The starting design is a helical minibinder of 71 residues, set against a DUF3467 domain-containing protein from Gammaproteobacteria.

Starting design: PTRLEREMLEFAEEIERKYESGELDADGLSEEDARKLRELEQKPMSAAEAPLLAAVKVFARELIEEVAARQ

Target: MHTNLSIKDNFSSFSDEESGITVFIDSFDNIHFDIRMGDANESTLAGTIIARTDNELNKKVIELFNRYKNEKAQK

Structure prediction before any mutation:
Amino acid sequence: MHTNLSIKDNFSSFSDEESGITVFIDSFDNIHFDIRMGDANESTLAGTIIARTDNELNKKVIELFNRYKNEKAQK
Amino acid sequence: PTRLEREMLEFAEEIERKYESGELDADGLSEEDARKLRELEQKPMSAAEAPLLAAVKVFARELIEEVAARQ
């Protein structure tokens, strides 16, 4: 799975078609990013990350997404 | 608007009111307002609601920056 998020964006979203999970990313200071996961009807806060580069943001969001997906699949 | 959207807009309106009355601190949100924002952030949200919260947070930041610029 690949994402192309930028720390300069105050709001971004993407969906993983295989799992049906939608991810929302928001930041007002472009350093702390709130990550919500779920679907179009309901998403919840999955974590807050700190990123100072686009690469760091994409890596941490993917890591959090994979953890969320794994936890959802085990239930 | 949904109940959560109304809450987000009410938060934004209160921040704007404080800005207009000179009550908004250049250093950031008061402890009470920061707590209210964190409470909103913890609620489940739809695809329509998530971007509104993001916009409200940016709006609050921009007003605080304007206060700081006038000092």
């Amino acid at each position: 799975m690949h994402t192309n998020l930028s720390i300069k964006d105050n709001f971004s979203s993407f969906s993983d078609e295989e799992s049906g999970i939608t991810v929302f990313i928001d930041s007002f200071d472009n350093i702390h990013f709130d990550i919500r996961m779920g679907d179009a009807n309901e998403s919840t806060l999955a974590g807050t990350i700190i990123a100072r580069t686009d690469n760091e943001l994409n890596k941490k969001v993917i890591e959090l997404f994979n953890r969320y997906k794994n936890e959802k699949a085990q239930k | 608007p949904t109940r959560l959207e109304r809450e987000m807009l009410e938060f934004a309106e209160e921040i704007e009111r404080k800005y207009e009355s000179g009550e908004l601190d250049a250093d950031g949100l008061s402890e009470e307002d920061a707590r209210k924002l964190r409470e909103l952030e913890q609620k489940p949200m739809s695809a329509a609601e998530a971007p509104l919260l993001a916009a409200v947070k940016v709006f609050a930041r921009e007003l605080i920056e304007e206060v700081a610029a006038r000092q």

Binder helix 3 lies across the target's strands. A47, A50, P51 and A54 cover the aromatic patch formed by target F11 and F24, and K57 makes salt bridges with target D26 and D34. Further along, V58 meets target N10 and R61 meets target F28, both in loops. Just before this helix, the binder loop from P44 to S46 follows target N41 to T44, with M45 pairing its backbone with that of target S43. On helix 2, E41 sits near the like charge of target D34.

All structures and changes in binding described here come from computation, not experiment. Each trial is compared with the reference, the best design up to that point. Residues belong to the binder unless marked as the target's.

## Trial 1: position 54

A to H at position 54 is predicted to be very harmful. The alanine, on helix 3, fits against target F11 and D26, and with histidine the binder cannot be placed reliably. There is probably too little room for a ring.

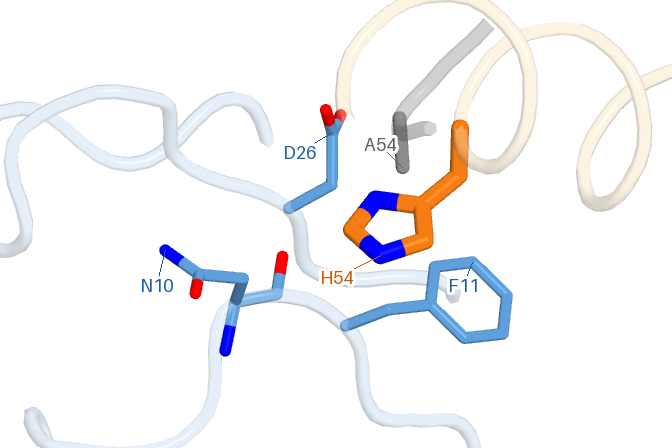
A to H at position 54 near target N10, F11 and D26, with the old side chain gray, the new one orange and target residues blue. The close-ups each come from a single predicted structure, whose polar contacts are dashed; some don't hold up in repeat predictions, and the text doesn't count them.

## Trial 2: positions 41, 45 and 58

Together, E to R at position 41, M to Q at position 45 and V to T at position 58 are computed to be strongly unfavorable. No dependable complex emerges. Arginine should relieve the repulsion from target D34, but the other substitutions put polar groups where hydrophobic side chains rested on target R36 and N10. Their effects cannot be separated.

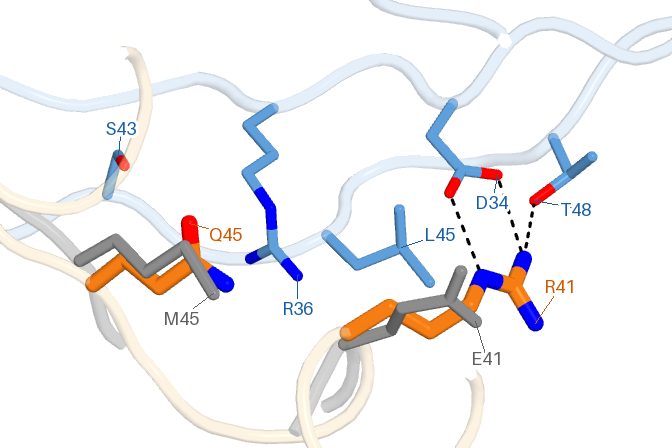
M to Q at position 45 and E to R at position 41, with target D34, R36 and S43.

## Trial 3: positions 41 and 61

Pairing E to Q at position 41 with R to K at position 61 is predicted to be helpful, and the variant becomes the reference. Q41 keeps the backbone hydrogen bond to target R36 and now hydrogen-bonds to target D34. K61, like the arginine, lies against target F28 and bonds to its backbone. Replacing repulsion with a hydrogen bond is a plausible explanation, though neither substitution is tested alone.

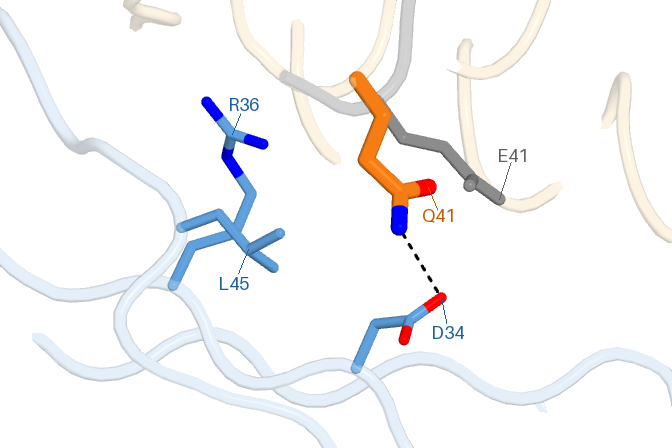
E to Q at position 41, with target D34, R36 and L45.

## Trial 4: position 50

A to W at position 50 is predicted to be harmless but no real gain, so the reference stands. Alanine reaches only target F11 and F24, whereas the indole also reaches target I25, D26 and R36, hydrogen-bonding to the aspartate. Meanwhile Q41 loses its hydrogen bond to target D34 and P51 draws back from target F11, which may offset the added contact.

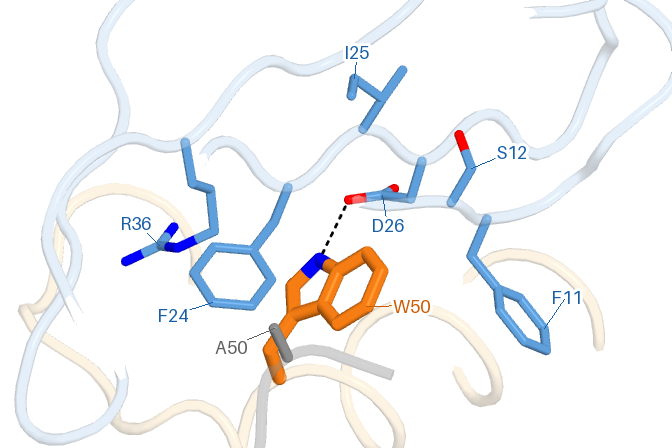
A to W at position 50, among target F11, F24, I25, D26 and R36.

## Trial 5: positions 40, 50 and 55

The combination of L to F at position 40, A to W at position 50 and A to M at position 55 is computed to be favorable, and all three are carried forward. W50 again covers the aromatic patch and bonds to target D26. M55 reaches target F11, which alanine did not, while position 40 on helix 2 makes no lasting contact either way. Since tryptophan alone made little difference, F40, M55 or both appear to contribute, perhaps in concert with it.

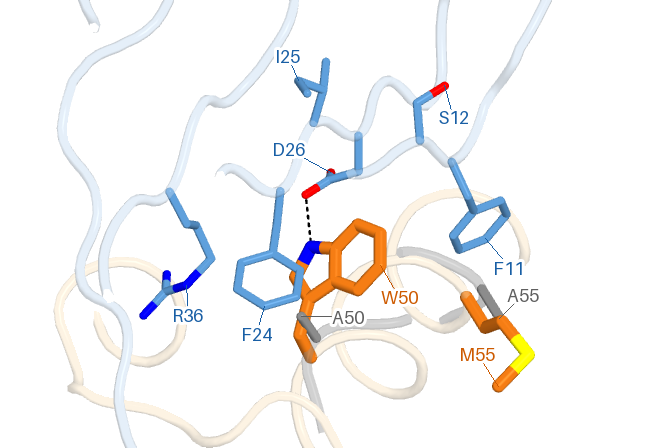
A to W at position 50 and A to M at position 55, with target F11, F24, D26 and R36.

## Trial 6: positions 53 and 57

L to M at position 53 with K to R at position 57 is predicted to be severely harmful. In the reference, L53 grazes target R36 and K57 bridges target D26 and D34, but the variant's placement is uncertain. Arginine keeps the charge, so its broader tip may fit poorly between the aspartates, or the methionine may be responsible.

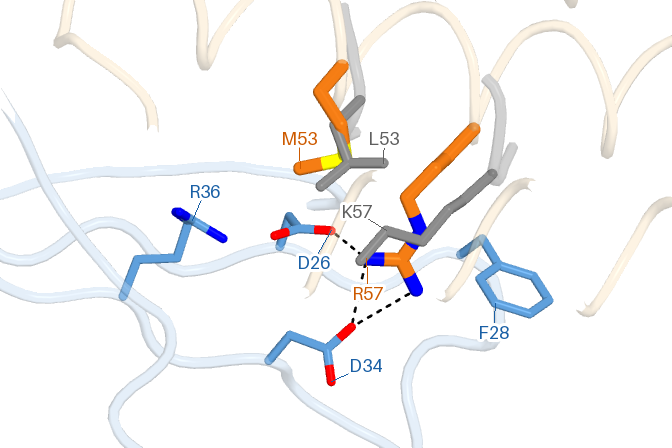
K to R at position 57 and L to M at position 53, with target D26, F28, D34 and R36.

## Trial 7: positions 45, 46 and 57

Changing M to I at position 45, S to D at position 46 and K to L at position 57 is computed to be highly unfavorable. No trustworthy arrangement is found. Leucine cannot form the lysine's salt bridges, and the loop substitutions could disturb the pairing with target S43. Any of these might account for the loss.

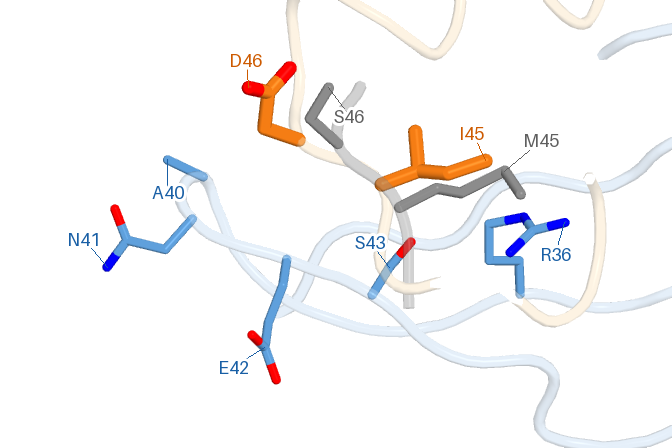
M to I at position 45 and S to D at position 46, with target R36, N41, E42 and S43.

## Trial 8: position 46

On its own, S to Y at position 46 is predicted to be very harmful. Serine lies against target N41, between M45 and A47, which both make backbone hydrogen bonds to the target. The tyrosine variant has no well-defined docking, suggesting that this close-fitting loop cannot take a bulky ring.

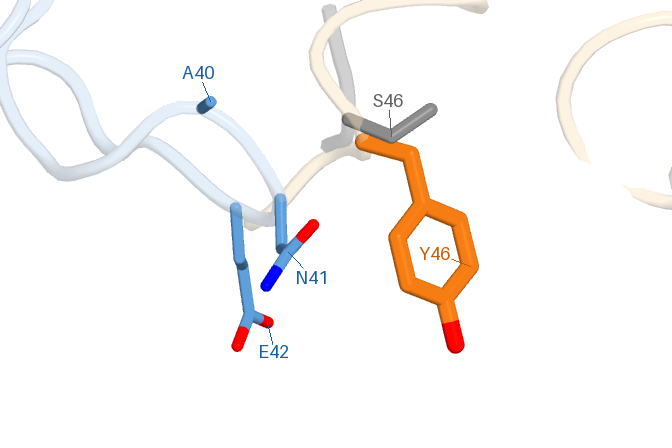
S to Y at position 46, beside target A40, N41 and E42.

## Trial 9: position 50

W to I at position 50 is computed to be unfavorable. Isoleucine still touches target F11, F24 and R36 but gives up the contact and hydrogen bond with target D26. P51 regains target F11 as A54 and M55 lose it, and M45 loses a hydrogen bond to target S43. Hydrophobicity alone seems not to replace the indole's reach and polar NH.

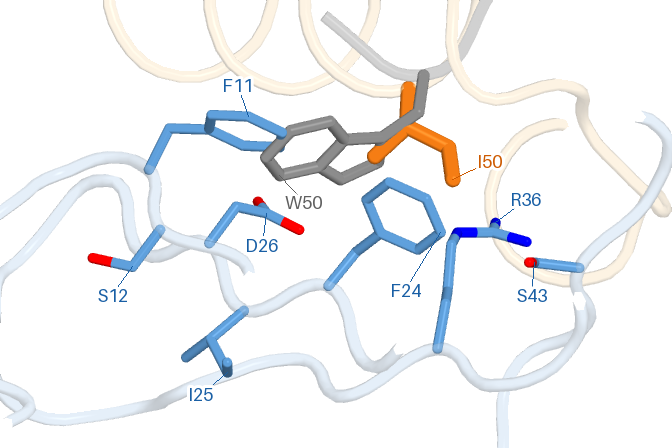
W to I at position 50, with target F11, F24, D26, R36 and S43.

## Trial 10: positions 50, 55 and 61

Reverting W to A at position 50, M to A at position 55 and K to R at position 61 is predicted to be strongly harmful. A50 touches only target F24, and A55 falls short of target F11. New contacts, including hydrogen bonds from R61 to target N10 and N30, do not make up the difference. Thinner coverage of the aromatic patch is a likely cause, though it is not isolated here.

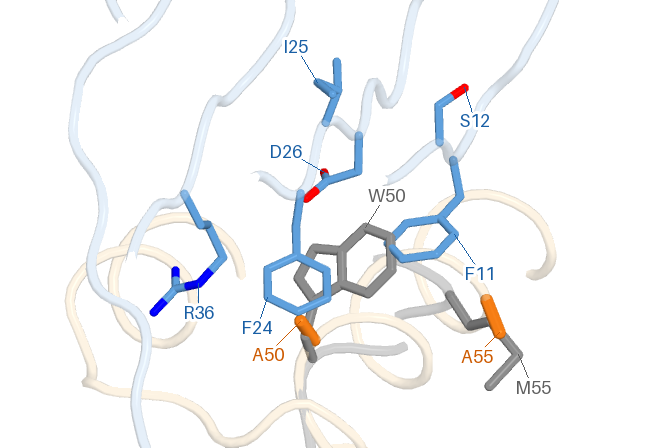
W to A at position 50 and M to A at position 55, with target F11, F24, D26 and R36.

## Trial 11: position 54

A to Q at position 54 is computed to be very unfavorable. The alanine's fit against target F11 and D26 gives way to an unreliable complex. Flexible glutamine fares as badly as histidine, which points to a limit on size.

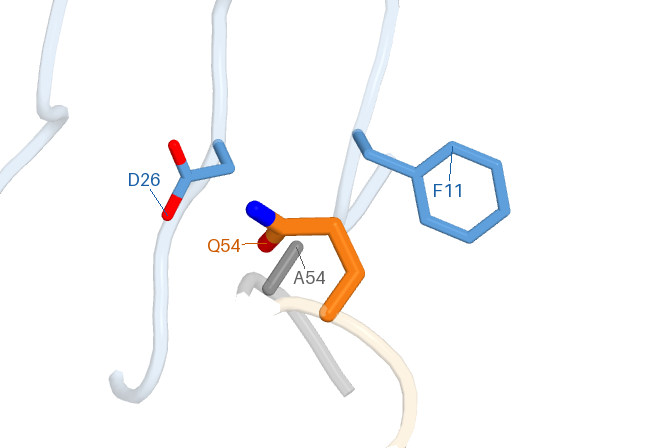
A to Q at position 54, beside target F11 and D26.

## Trial 12: position 51

P to I at position 51 is predicted to be helpful and enters the reference. Proline only brushed target F11, and isoleucine has no persistent contact, so direct packing does not explain the gain. Removing a proline may let helix 3 form more regularly and settle differently. Elsewhere, L29 gains target F28, and Q41 bonds to target D26 and touches target D34. S46, A54 and M55 lose target N41, D26 and F11, respectively.

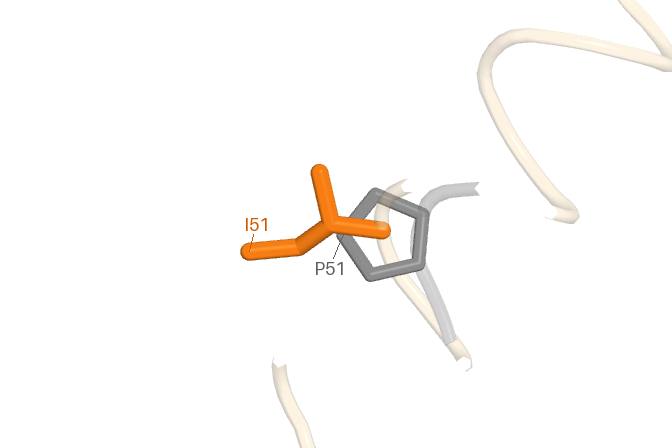
P to I at position 51, with no target residue near enough to be drawn.

## Trial 13: positions 41, 42 and 44

Q to M at position 41, Q to W at position 42 and P to L at position 44 are jointly computed to be strongly unfavorable. The binding mode is left unresolved. Methionine cannot reproduce the Q41 hydrogen bond to target D26, tryptophan adds bulk near target L45, and leucine may loosen the loop where proline met target E42 and T44. No one substitution can be blamed.

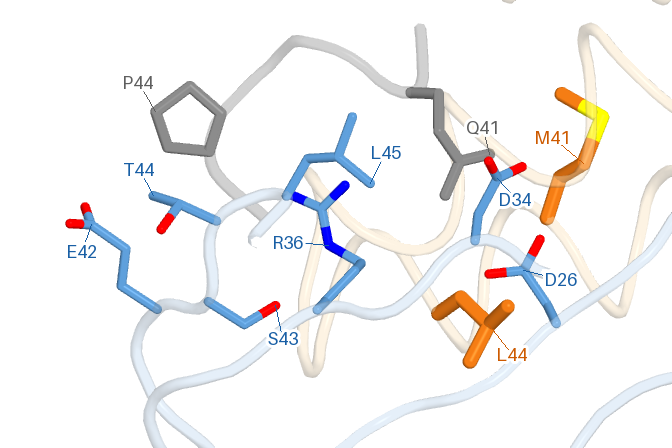
Q to M at position 41 and P to L at position 44, laid onto the earlier design's pose, with target D26, D34, E42 and T44.

## Trial 14: position 58

V to I at position 58 is predicted to be highly harmful. Both side chains rest against target N10 and F11, so the contacts leave the loss unexplained. The extra carbon may strain a snug fit.

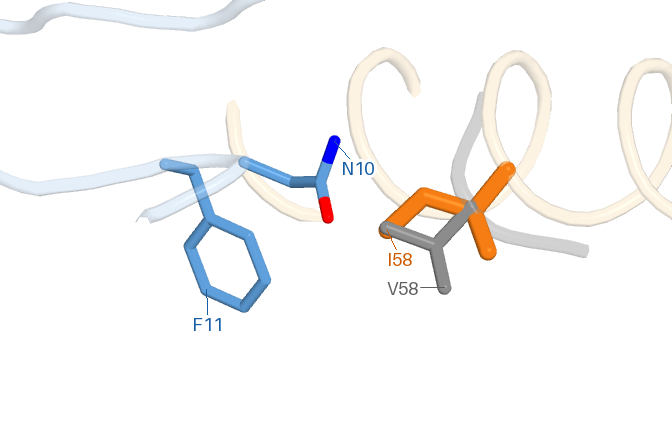
V to I at position 58, beside target N10 and F11.

## Trial 15: position 41

The substitution of Q to F at position 41 is computed to be very unfavorable. Phenylalanine retains contact with target D34 and L45 and the backbone bond to target R36, but the hydrogen bond to target D26 disappears. A nonpolar ring is probably a poor neighbor for carboxylates that an amide can bond to.

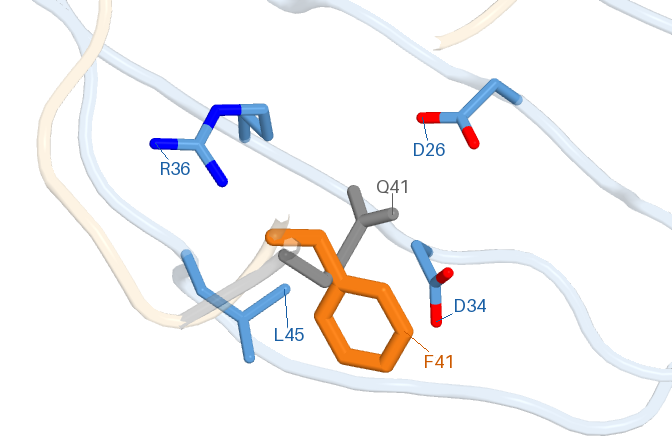
Q to F at position 41, with target D26, D34, R36 and L45.

## Trial 16: position 61

K to T at position 61 is predicted to be harmful. Threonine still touches target F28 but lacks the lysine's hydrogen bonds to that residue's backbone and to target N30, presumably because it is too short. Among other shifts, L29 loses target F28, M55 regains target F11, and Q41 switches its hydrogen bond from target D26 to target D34.

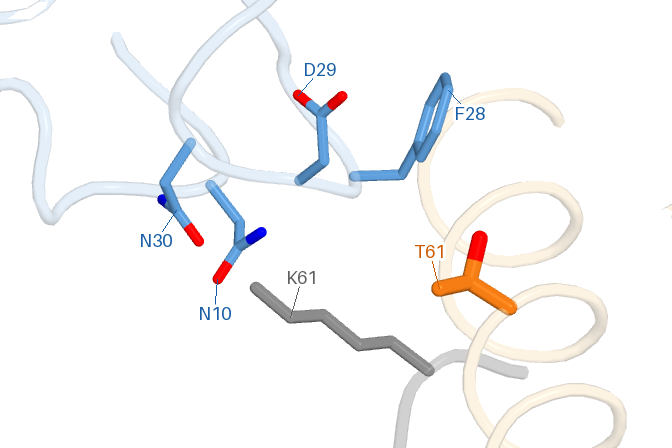
K to T at position 61, with target N10, F28, D29 and N30.

## Trial 17: position 42

Q to F at position 42 is computed to be about neutral and is not kept. The ring, on helix 2, settles against target L45, which glutamine only skimmed, and R38 gains a salt bridge with target D34. Why these additions bring no predicted benefit is not evident from the contacts.

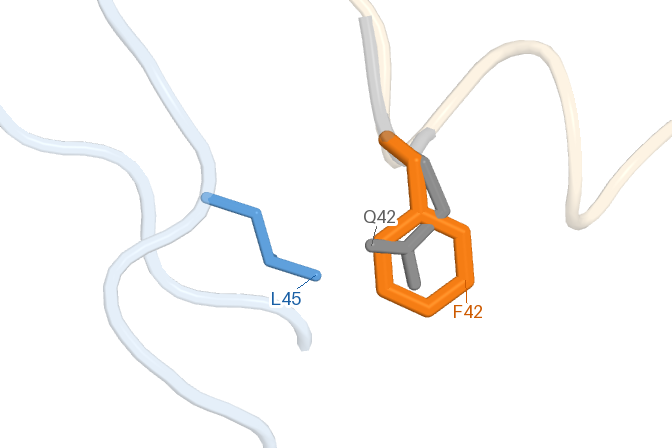
Q to F at position 42, beside target L45.

## Trial 18: positions 44, 45 and 50

Combining P to H at position 44, M to N at position 45 and W to I at position 50 is predicted to be severely harmful. The binder has no convincing seat on the target. I50 was already unfavorable in an earlier reference, and losing the rigid proline and the methionine's contact with target R36 may compound it.

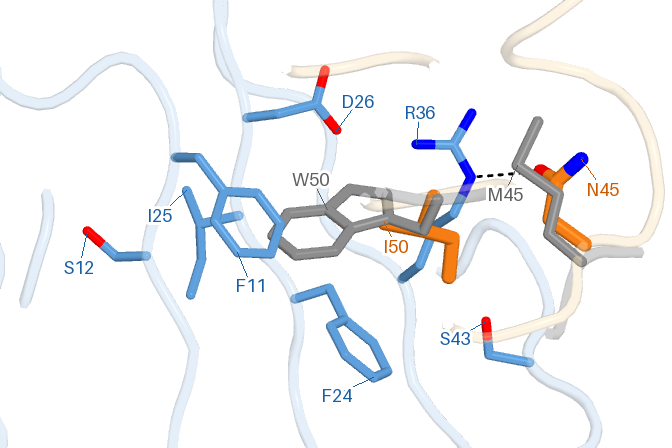
W to I at position 50 and M to N at position 45, with target F11, F24, D26, R36 and S43.

## Trial 19: positions 44, 54 and 60

P to Y at position 44, A to E at position 54 and A to M at position 60 are together computed to be highly unfavorable. The modelled complex is too uncertain to interpret. Glutamate would bring bulk and negative charge to an apparently tight site near target D26. Replacing the loop proline, or enlarging A60 at the edge of target F28, may also matter.

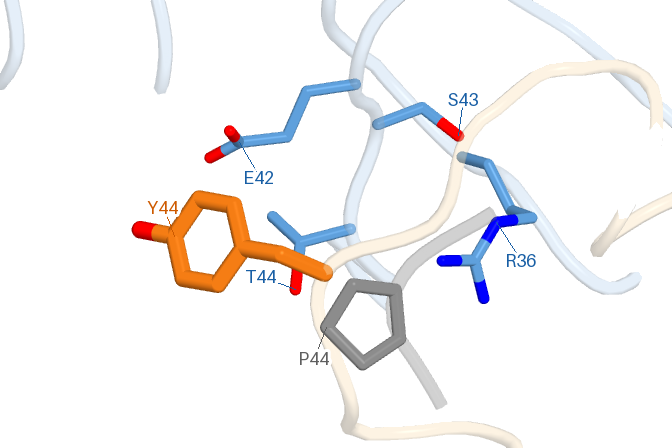
P to Y at position 44, with target R36, E42, S43 and T44.

## The resulting design

The best design overall is the reference from trial 12: PTRLEREMLEFAEEIERKYESGELDADGLSEEDARKLREFQQKPMSAAEWILLAMVKVFAKELIEEVAARQ

It carries F40, Q41, W50, I51, M55 and K61. Together these substitutions are computed to be strongly favorable relative to the start, and the interface is predicted with confidence.

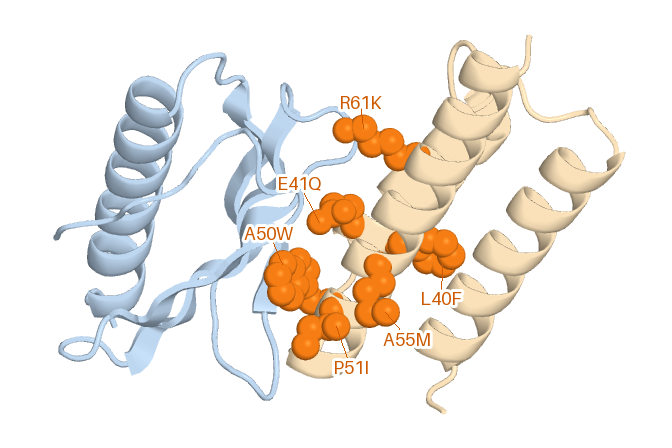
The whole final complex, with the target pale blue, the binder pale orange and side chains that differ from the start as orange spheres.

## What the target wants

The predictions favor a binder that covers target F11 and F24 while offering hydrogen-bond donors and positive charge to target D26 and D34. Tryptophan at position 50 does both, although its advantage appears only alongside F40 and M55. The acidic patch is also served by a neutral amide at position 41 and lysine at position 57, the latter changed only in combinations. Position 61 favors a long donor such as lysine that reaches the loop holding target F28 and N30. Within helix 3, isoleucine is preferred to proline at position 51, even without a steady target contact.

The predictions also favor preserving the close fits: alanine at position 54, valine at position 58, and the stretch from P44 to A47, whose backbone pairs with target S43 and A40. They argue against larger side chains at positions 46, 54 and 58, a nonpolar ring at position 41, and shorter replacements for W50 or K61.